# Mutating a minibinder against a Sulfurimonas thioredoxin-like protein

Target sequence: MKLFYIILLCFNLFASEYKTDENTSLNFLNSISKYEINIGSGSDSDIYVFVDPLCSLSQKYITKIFEDKLLKSKNTYHIFLLELPRFESIEFIQYIYQSENPKSTLLDIMLNNNTFIDFDEFEANEKTLQIIDDISKFAKSLNIKLRPYFIFFDRDAKFCRDSEGVAPCLANEFNE

Starting binder sequence: MSEEEEEEEKEERIEEMKESMKEAFKKGASLSSVLKAFGYDPENEDDEESEDRAAVLIYALQFYLELRR

Co-folded model of the target and the binder:
């Protein structure tokens, strides 16, 4: 009887050790995770999404996940703002992160098209510039070029994937 | 085309897309190949197609994750 419980405890500890892909990927995102804007509260999947607030595809992506009650109940979407240079959106990104409620401001801009913002008296503070710099450095280290760009964990395969369907270094590293 | 007819056509198109994605994944298609097959092109800047492409990104990932659980 006690031996059976000891074996089960060892199995659980053993299984926890081999779940390193999720923990490794969360540590990889650790430098920016404090800046996330969350949509949804589901526990089925954590989906990390990089968007530009003026990008039409990014706007439709955010709108669809926000308006879909089932998706929000299944998943948590962790949103990060990252400028795609052709949209020249840096002041919008600064405005969102510096606002009292970044989530509400993001949704006003991306869902409700409230983009007529007077930046004449707006100035990004040091905290806001640091948020943007940290996210930009993270994205550069991964060569993130798309918006939206997503990262997710395939729990059965013990690796992460991105919006291109391949995370070759992470997947190969842990499966090989 | 009336507003009602346009919305019905859009809903039908989205449901056909969802069923096609599920079928492709059941046959073993990769996430990247499904995204590509349904018109996800990161270099396409056409705003008129952005709603359909957003649906591709969202539902392809969701069905991929659901079938692999």
């Amino acid at each position: 009887m006690k031996l059976f419980y000891i074996i089960l405890l060892c199995f659980n500890l053993f299984a926890s050790e081999y779940k390193t892909d999720e923990n490794t990927s969360l540590n990889f995102l650790n430098s920016i995770s404090k800046y996330e804007i969350n949509i949804g509260s589901g526990s089925d999947s954590d989906i990390y999404v990089f968007v530009d607030p003026l990008c039409s595809l990014s706007q439709k992506y955010i709108t669809k996940i926000f308006e879909d009650k089932l998706l929000k109940s299944k998943n948590t979407y962790h949103i990060f703002l990252l400028e795609l240079p052709r949209f020249e959106s840096i002041e919008f990104i600064q405005y969102i992160y510096q606002s009292e409620n970044p989530k509400s401001t993001l949704l006003d801009i991306m869902l409700n098209n409230n983009t007529f913002i007077d930046f004449d008296e707006f100035e990004a503070n040091e905290k806001t510039l640091q948020i943007i710099d940290d996210i930009s450095k993270f994205a550069k280290s991964l060569n993130i070029k798309l918006r939206p760009y997503f990262i997710f964990f395939d729990r059965d395969a013990k690796f992460c994937r991105d919006s291109e369907g391949v995370a070759p270094c992470l997947a190969n590293e842990f499966n090989e | 085309m009336s507003e009602e007819e346009e919305e019905e056509e859009k809903e039908e198109r989205i449901e056909e897309m969802k069923e096609s994605m599920k079928e492709a994944f059941k046959k073993g298609a990769s996430l990247s190949s499904v995204l590509k097959a349904f018109g996800y092109d990161p270099e396409n800047e056409d705003d008129e197609e952005s709603e359909d492409r957003a649906a591709v990104l969202i539902y392809a990932l969701q069905f991929y994750l659901e079938l692999r659980r």

The target is a thioredoxin-like fold domain-containing protein from Sulfurimonas, and the sequence may represent just one domain. Its site combines hydrophobic strand residues (Ile47, Phe150, Phe152) with a helical face carrying Ser56, Leu57, Lys60, Tyr61, Lys64 and Ile65. Charged target residues, including Lys74, Arg86 and Asp154, lie around them. The 69-residue binder meets this surface mainly through its third helix.

All structures and binding changes here are computed predictions, not measurements. Every mutation is made in the binder and compared with the parent sequence, meaning the best design so far.

## Step 1: p.Ser50Asp + p.Ala54Phe

The pair p.Ser50Asp + p.Ala54Phe is predicted to weaken binding sharply. In the parent, helix 3 residue Ser50 hydrogen-bonds to target Ser56, while binder Ala54 rests against target Lys60 and Tyr61. The variant cannot be placed on the target with confidence. Both original side chains are small, so the added charge or bulk may not fit, though either mutation could be responsible. The starting design remains the parent.

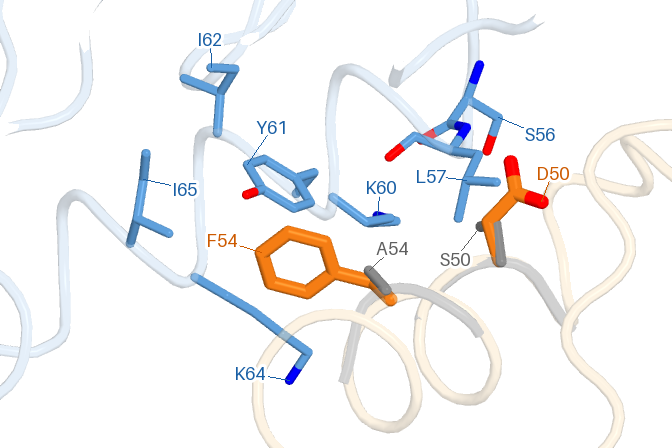
p.Ser50Asp + p.Ala54Phe, overlaid on the parent's pose near target Ser56, Lys60 and Tyr61, with old side chains gray, new ones orange and target residues blue. The close-ups each come from a single predicted structure, whose polar contacts are dashed; only those that persist from model to model count as bonds in the text.

## Step 2: p.Glu45Lys + p.Gln62Asn

Introducing p.Glu45Lys + p.Gln62Asn gives a steep decline in predicted binding. Binder Glu45, in a loop, forms a salt bridge with target Arg86. On helix 3, Gln62 lies against target Leu71 and hydrogen-bonds to target Asn75. No reliable binding mode emerges for the variant. Lysine would put like charges together and asparagine may be too short to reach Asn75, but their effects cannot be separated. Neither is kept.

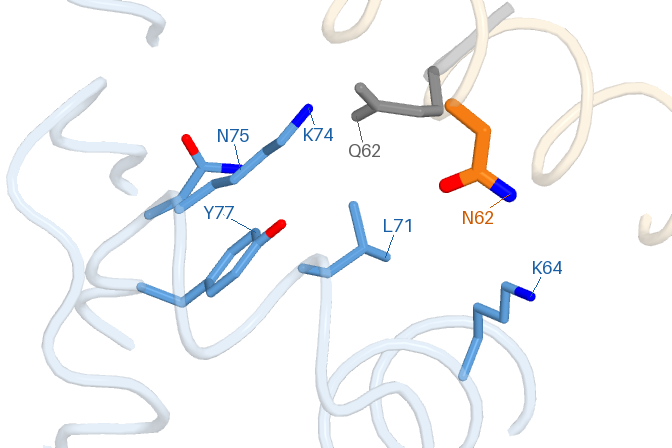
p.Gln62Asn beside target Leu71, Lys74 and Asn75.

## Step 3: p.Leu57Arg

Against the parent sequence, p.Leu57Arg likely loses on binding by a wide margin. Binder Leu57, on helix 3, nestles among the target's own Leu57, Tyr61, Pro148 and Phe150. With arginine, the complex has no dependable geometry. A long, charged side chain is probably costly to bury in this largely nonpolar pocket, and leucine stays.

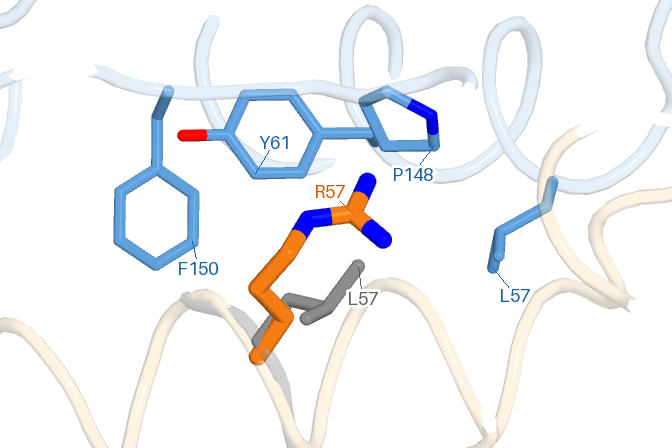
p.Leu57Arg, overlaid on the parent's pose among target Leu57, Tyr61, Pro148 and Phe150.

## Step 4: p.Leu31Val + p.Tyr64Trp

With p.Leu31Val + p.Tyr64Trp, modelled binding deteriorates greatly. Binder Leu31 on helix 2 and Tyr64 on helix 3 both touch target Phe152, and the tyrosine also hydrogen-bonds to target Asp154. The variant's position on the target is uncertain. Valine shortens one side chain, while tryptophan enlarges the other and removes its hydroxyl, so either could disturb this patch. The parent is unchanged.

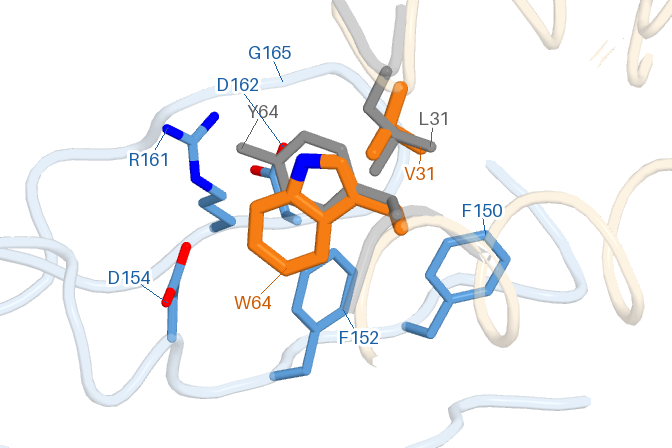
p.Leu31Val + p.Tyr64Trp near target Phe150, Phe152 and Asp154.

## Step 5: p.Ser50Tyr + p.Leu65Phe

The pair p.Ser50Tyr + p.Leu65Phe is expected to weaken binding severely. Binder Ser50 sits against target Ser56, and Leu65, near the far end of helix 3, contacts target Ile47 and Phe152. The variant yields no trustworthy arrangement. Crowding by either new ring is plausible, but neither is tested alone. Both mutations are dropped.

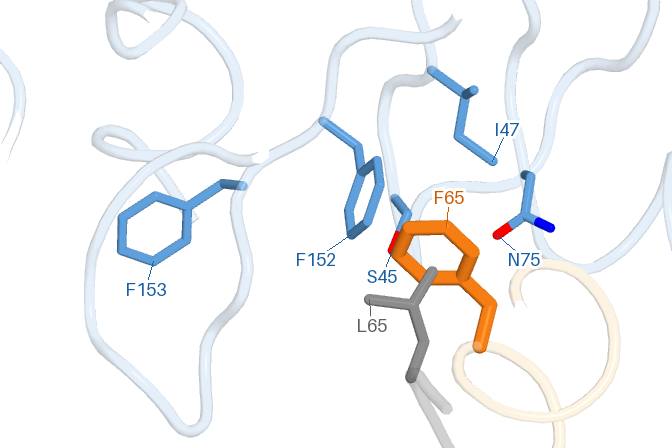
p.Leu65Phe near target Ile47, Asn75 and Phe152.

## Step 6: p.Leu61Ile

Introducing p.Leu61Ile brings an improvement in predicted binding. Binder Leu61, in the middle of helix 3, contacts target Ile47, Phe150 and Phe152. Isoleucine keeps the phenylalanines and lets go of Ile47. Elsewhere, binder Arg53 now meets target Leu57, while binder Ala54 loses target Tyr61 and binder Leu57 loses both Tyr61 and Pro148.

These contacts do not readily explain the gain. Isoleucine is similarly hydrophobic but branches closer to the backbone, a shape that may sit better against the aromatic rings. This variant becomes the parent sequence.

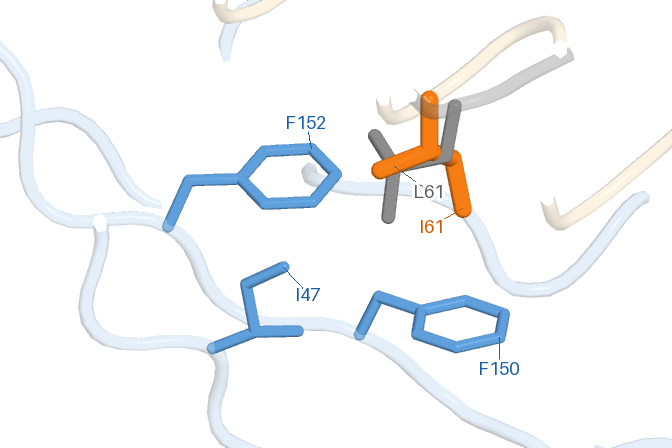
p.Leu61Ile with target Ile47, Phe150 and Phe152.

## Step 7: p.Leu35Lys + p.Arg53Gln

Against the parent sequence, p.Leu35Lys + p.Arg53Gln likely wins on binding. Binder Leu35, on helix 2, touches target Val166, whereas lysine finds no lasting partner. On helix 3, Arg53 leans on target Leu57, which glutamine only grazes. The binder shifts, and its Ala54 regains contact with target Tyr61.

Both mutated positions give up contact, so the benefit may come from the reseating of the binder. Neither mutation can be credited alone. Both are carried forward with p.Leu61Ile.

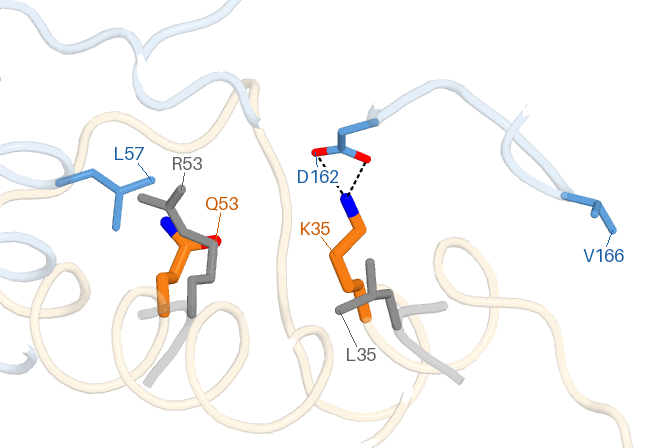
p.Leu35Lys + p.Arg53Gln with target Leu57, Asp162 and Val166.

## Step 8: p.Gln62Pro

With p.Gln62Pro, computed binding deteriorates sharply. The glutamine's packing on target Leu71 and hydrogen bond to Asn75 give way to faint contact with target Ile47 and Asn75. The binder moves, and its Tyr59 picks up target Asp68 and Leu71. However, binder Ser50, Ala54 and Leu65 lose their packing against target Ser56, Tyr61 and Ile47, respectively.

Proline cannot donate a hydrogen bond and tends to distort helices, which may explain why the losses spread along helix 3. Gln62 is retained.

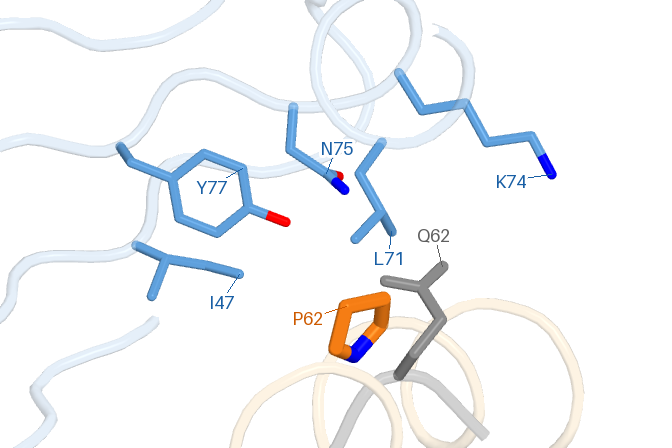
p.Gln62Pro near target Ile47, Leu71 and Asn75.

## Step 9: p.Tyr64His

The mutation p.Tyr64His is predicted to weaken binding greatly. Binder Tyr64 has no persistent target contact in the current parent, yet histidine leaves the placement of the binder unresolved. Direct contacts do not account for this. The tyrosine might help support the binder's own structure, and it stays.

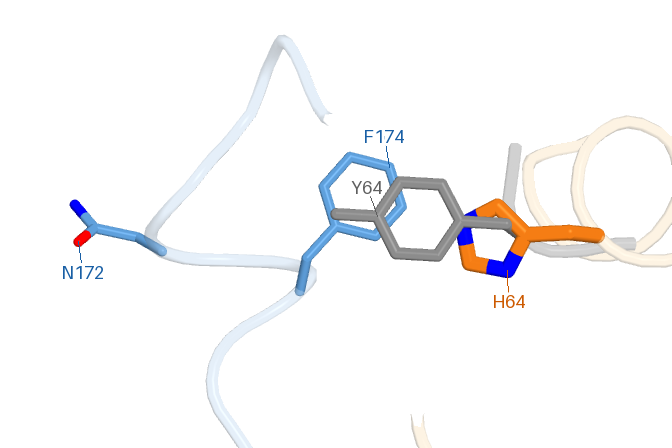
p.Tyr64His with target Asn172 and Phe174.

## Step 10: p.Leu65Asp

Introducing p.Leu65Asp produces a large decline in predicted binding. Binder Leu65 covers target Ile47 and Phe152. Aspartate still touches Phe152 and gains a hydrogen bond to target Ser45, but loses Ile47. As the binder shifts, its Tyr40 reaches target Leu57 and its Ala54 parts from target Tyr61. The new hydrogen bond apparently cannot repay the cost of putting a charge against a hydrophobic patch. The mutation is discarded.

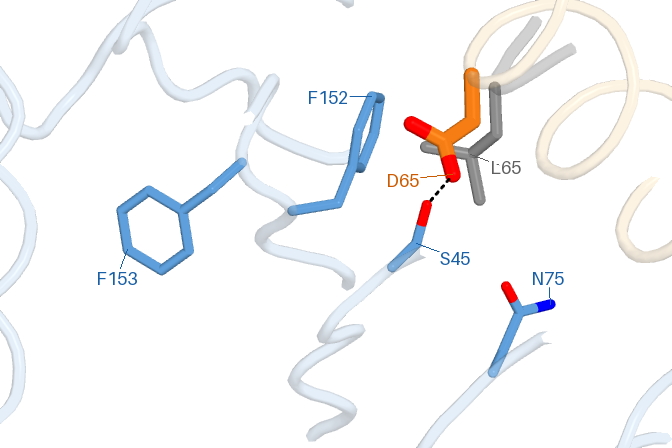
p.Leu65Asp near target Ser45 and Phe152, with the parent binder overlaid on the new pose.

## Step 11: p.Asp47Tyr + p.Leu57Tyr

Against the parent sequence, p.Asp47Tyr + p.Leu57Tyr likely loses heavily on binding. Binder Asp47, at the start of helix 3, touches target Ser56, while binder Leu57 now contacts target Leu57, Tyr61 and Phe150. No convincing docked position is found for the variant. Tyrosine may be too large for the pocket, although the change at position 47 could also contribute. The parent stands.

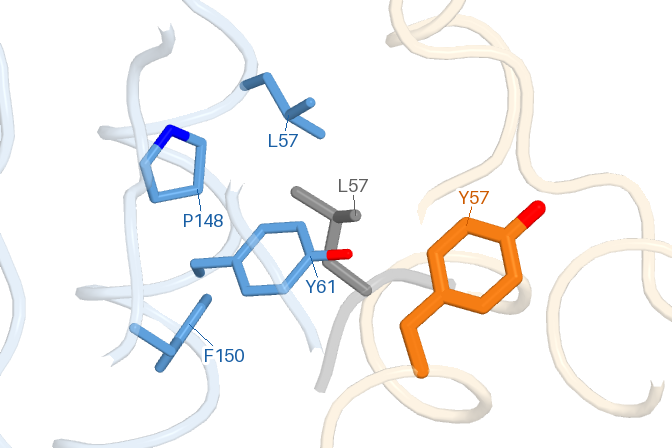
p.Leu57Tyr among target Leu57, Tyr61, Pro148 and Phe150.

## Step 12: p.Leu57His

With p.Leu57His, modelled binding deteriorates steeply. Histidine keeps the contact with target Phe150 but loses target Leu57 and Tyr61. A new hydrogen bond from binder Arg69 to the backbone of target Asp44 does not compensate. The flat, polar ring seems to fill the pocket less well than leucine, which is retained.

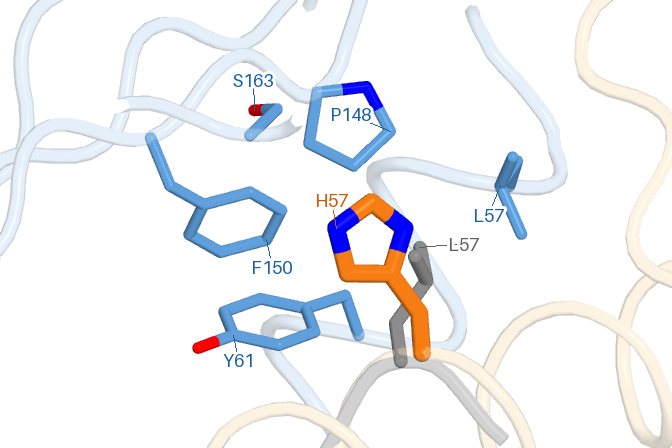
p.Leu57His among target Leu57, Tyr61, Pro148 and Phe150.

## Step 13: p.Glu51Asp

The mutation p.Glu51Asp has essentially no effect on predicted binding. In the parent, helix 3 residue Glu51 only brushes target Lys60, while the shorter aspartate forms a salt bridge with target Lys64. Salt bridges at an interface's edge often add little because water competes for both charges, which may be the case here. The parent keeps Glu51.

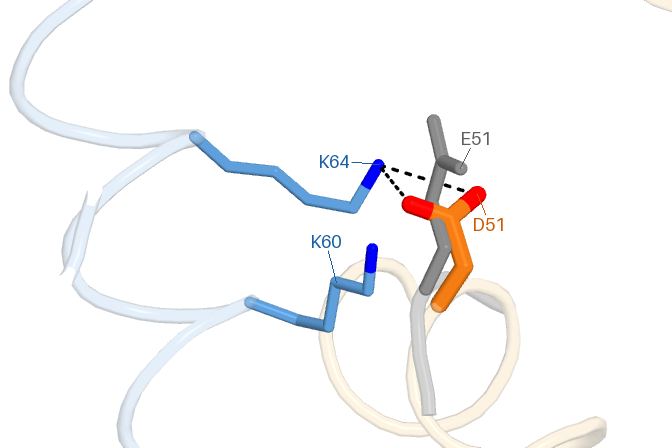
p.Glu51Asp with target Lys60 and Lys64.

## Step 14: p.Ser30Gly + p.Lys36Phe

Introducing p.Ser30Gly + p.Lys36Phe gives a major decline in computed binding. Neither binder Ser30, in the loop before helix 2, nor Lys36, within that helix, holds a consistent target contact. Even so, the variant cannot be confidently positioned, so the contacts offer no explanation. A more flexible loop or a new hydrophobic ring might unsettle helix 2. Neither mutation is kept.

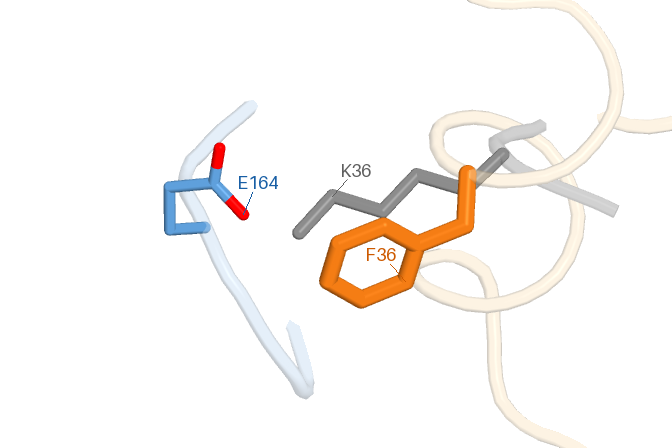
p.Lys36Phe, overlaid on the parent's pose near target Glu164.

## Step 15: p.Leu57Phe

Against the parent sequence, p.Leu57Phe likely loses on binding by a large margin. Leucine fits against target Leu57, Tyr61 and Phe150, whereas phenylalanine leaves no well-defined complex. Since phenylalanine is also nonpolar, hydrophobicity alone appears insufficient. Together with the arginine, tyrosine and histidine variants, this suggests a pocket that selects for leucine's size and shape. The parent is unchanged.

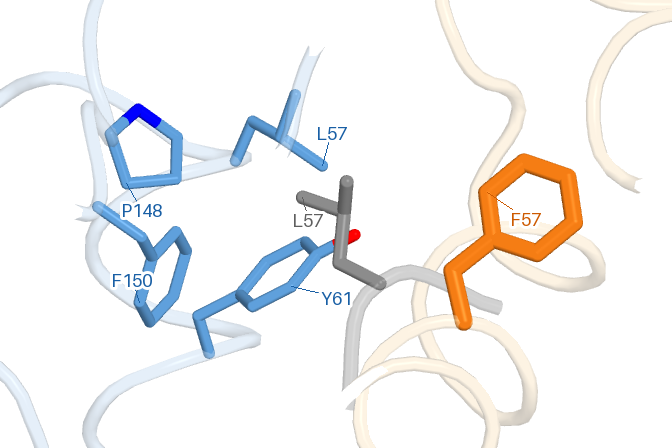
p.Leu57Phe among target Leu57, Tyr61, Pro148 and Phe150.

## The best design

The best design carries p.Leu35Lys + p.Arg53Gln + p.Leu61Ile. Its interface is modelled with confidence, and it is predicted to bind far better than the starting design.

Final binder sequence: MSEEEEEEEKEERIEEMKESMKEAFKKGASLSSVKKAFGYDPENEDDEESEDQAAVLIYAIQFYLELRR

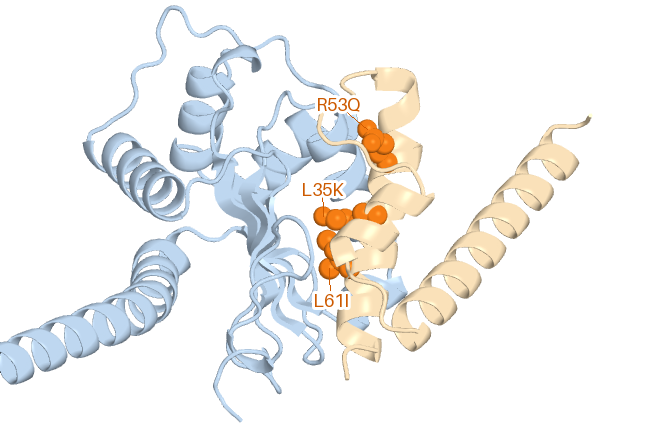
The whole final complex, with the target pale blue, the binder pale orange and side chains that differ from the start shown as orange spheres.

## What this target wants from a binder

The predictions favor a helix with a stripe of medium-sized aliphatic side chains. Binder Leu57 fills the pocket at target Leu57, Tyr61 and Phe150. Binder Ile61, preferred over leucine, meets target Phe150 and Phe152, while binder Leu65 covers target Ile47 and Phe152. Binder Ile58 extends the stripe against target Tyr61, Lys64 and Ile65, and Leu31 adds packing on Phe152 from helix 2. Small residues appear to suit binder positions 50 and 54, although these are only changed in pairs.

Polar contacts frame this core. Binder Ser50 and Gln62 hydrogen-bond to target Ser56 and Asn75. Binder Glu45, Glu66 and Arg68 pair with target Arg86, Lys74 and Asp154, respectively, though none of these salt bridges is tested alone. Binder position 51 accepts either acidic residue, and Lys35 with Gln53 is favored as a pair.

The predictions argue against rings or a positive charge at binder position 57, a negative charge at 65, proline at 62 and histidine at 64. They also caution against judging by contacts alone, since a new salt bridge can bring no gain and a residue with no lasting target contact can still matter.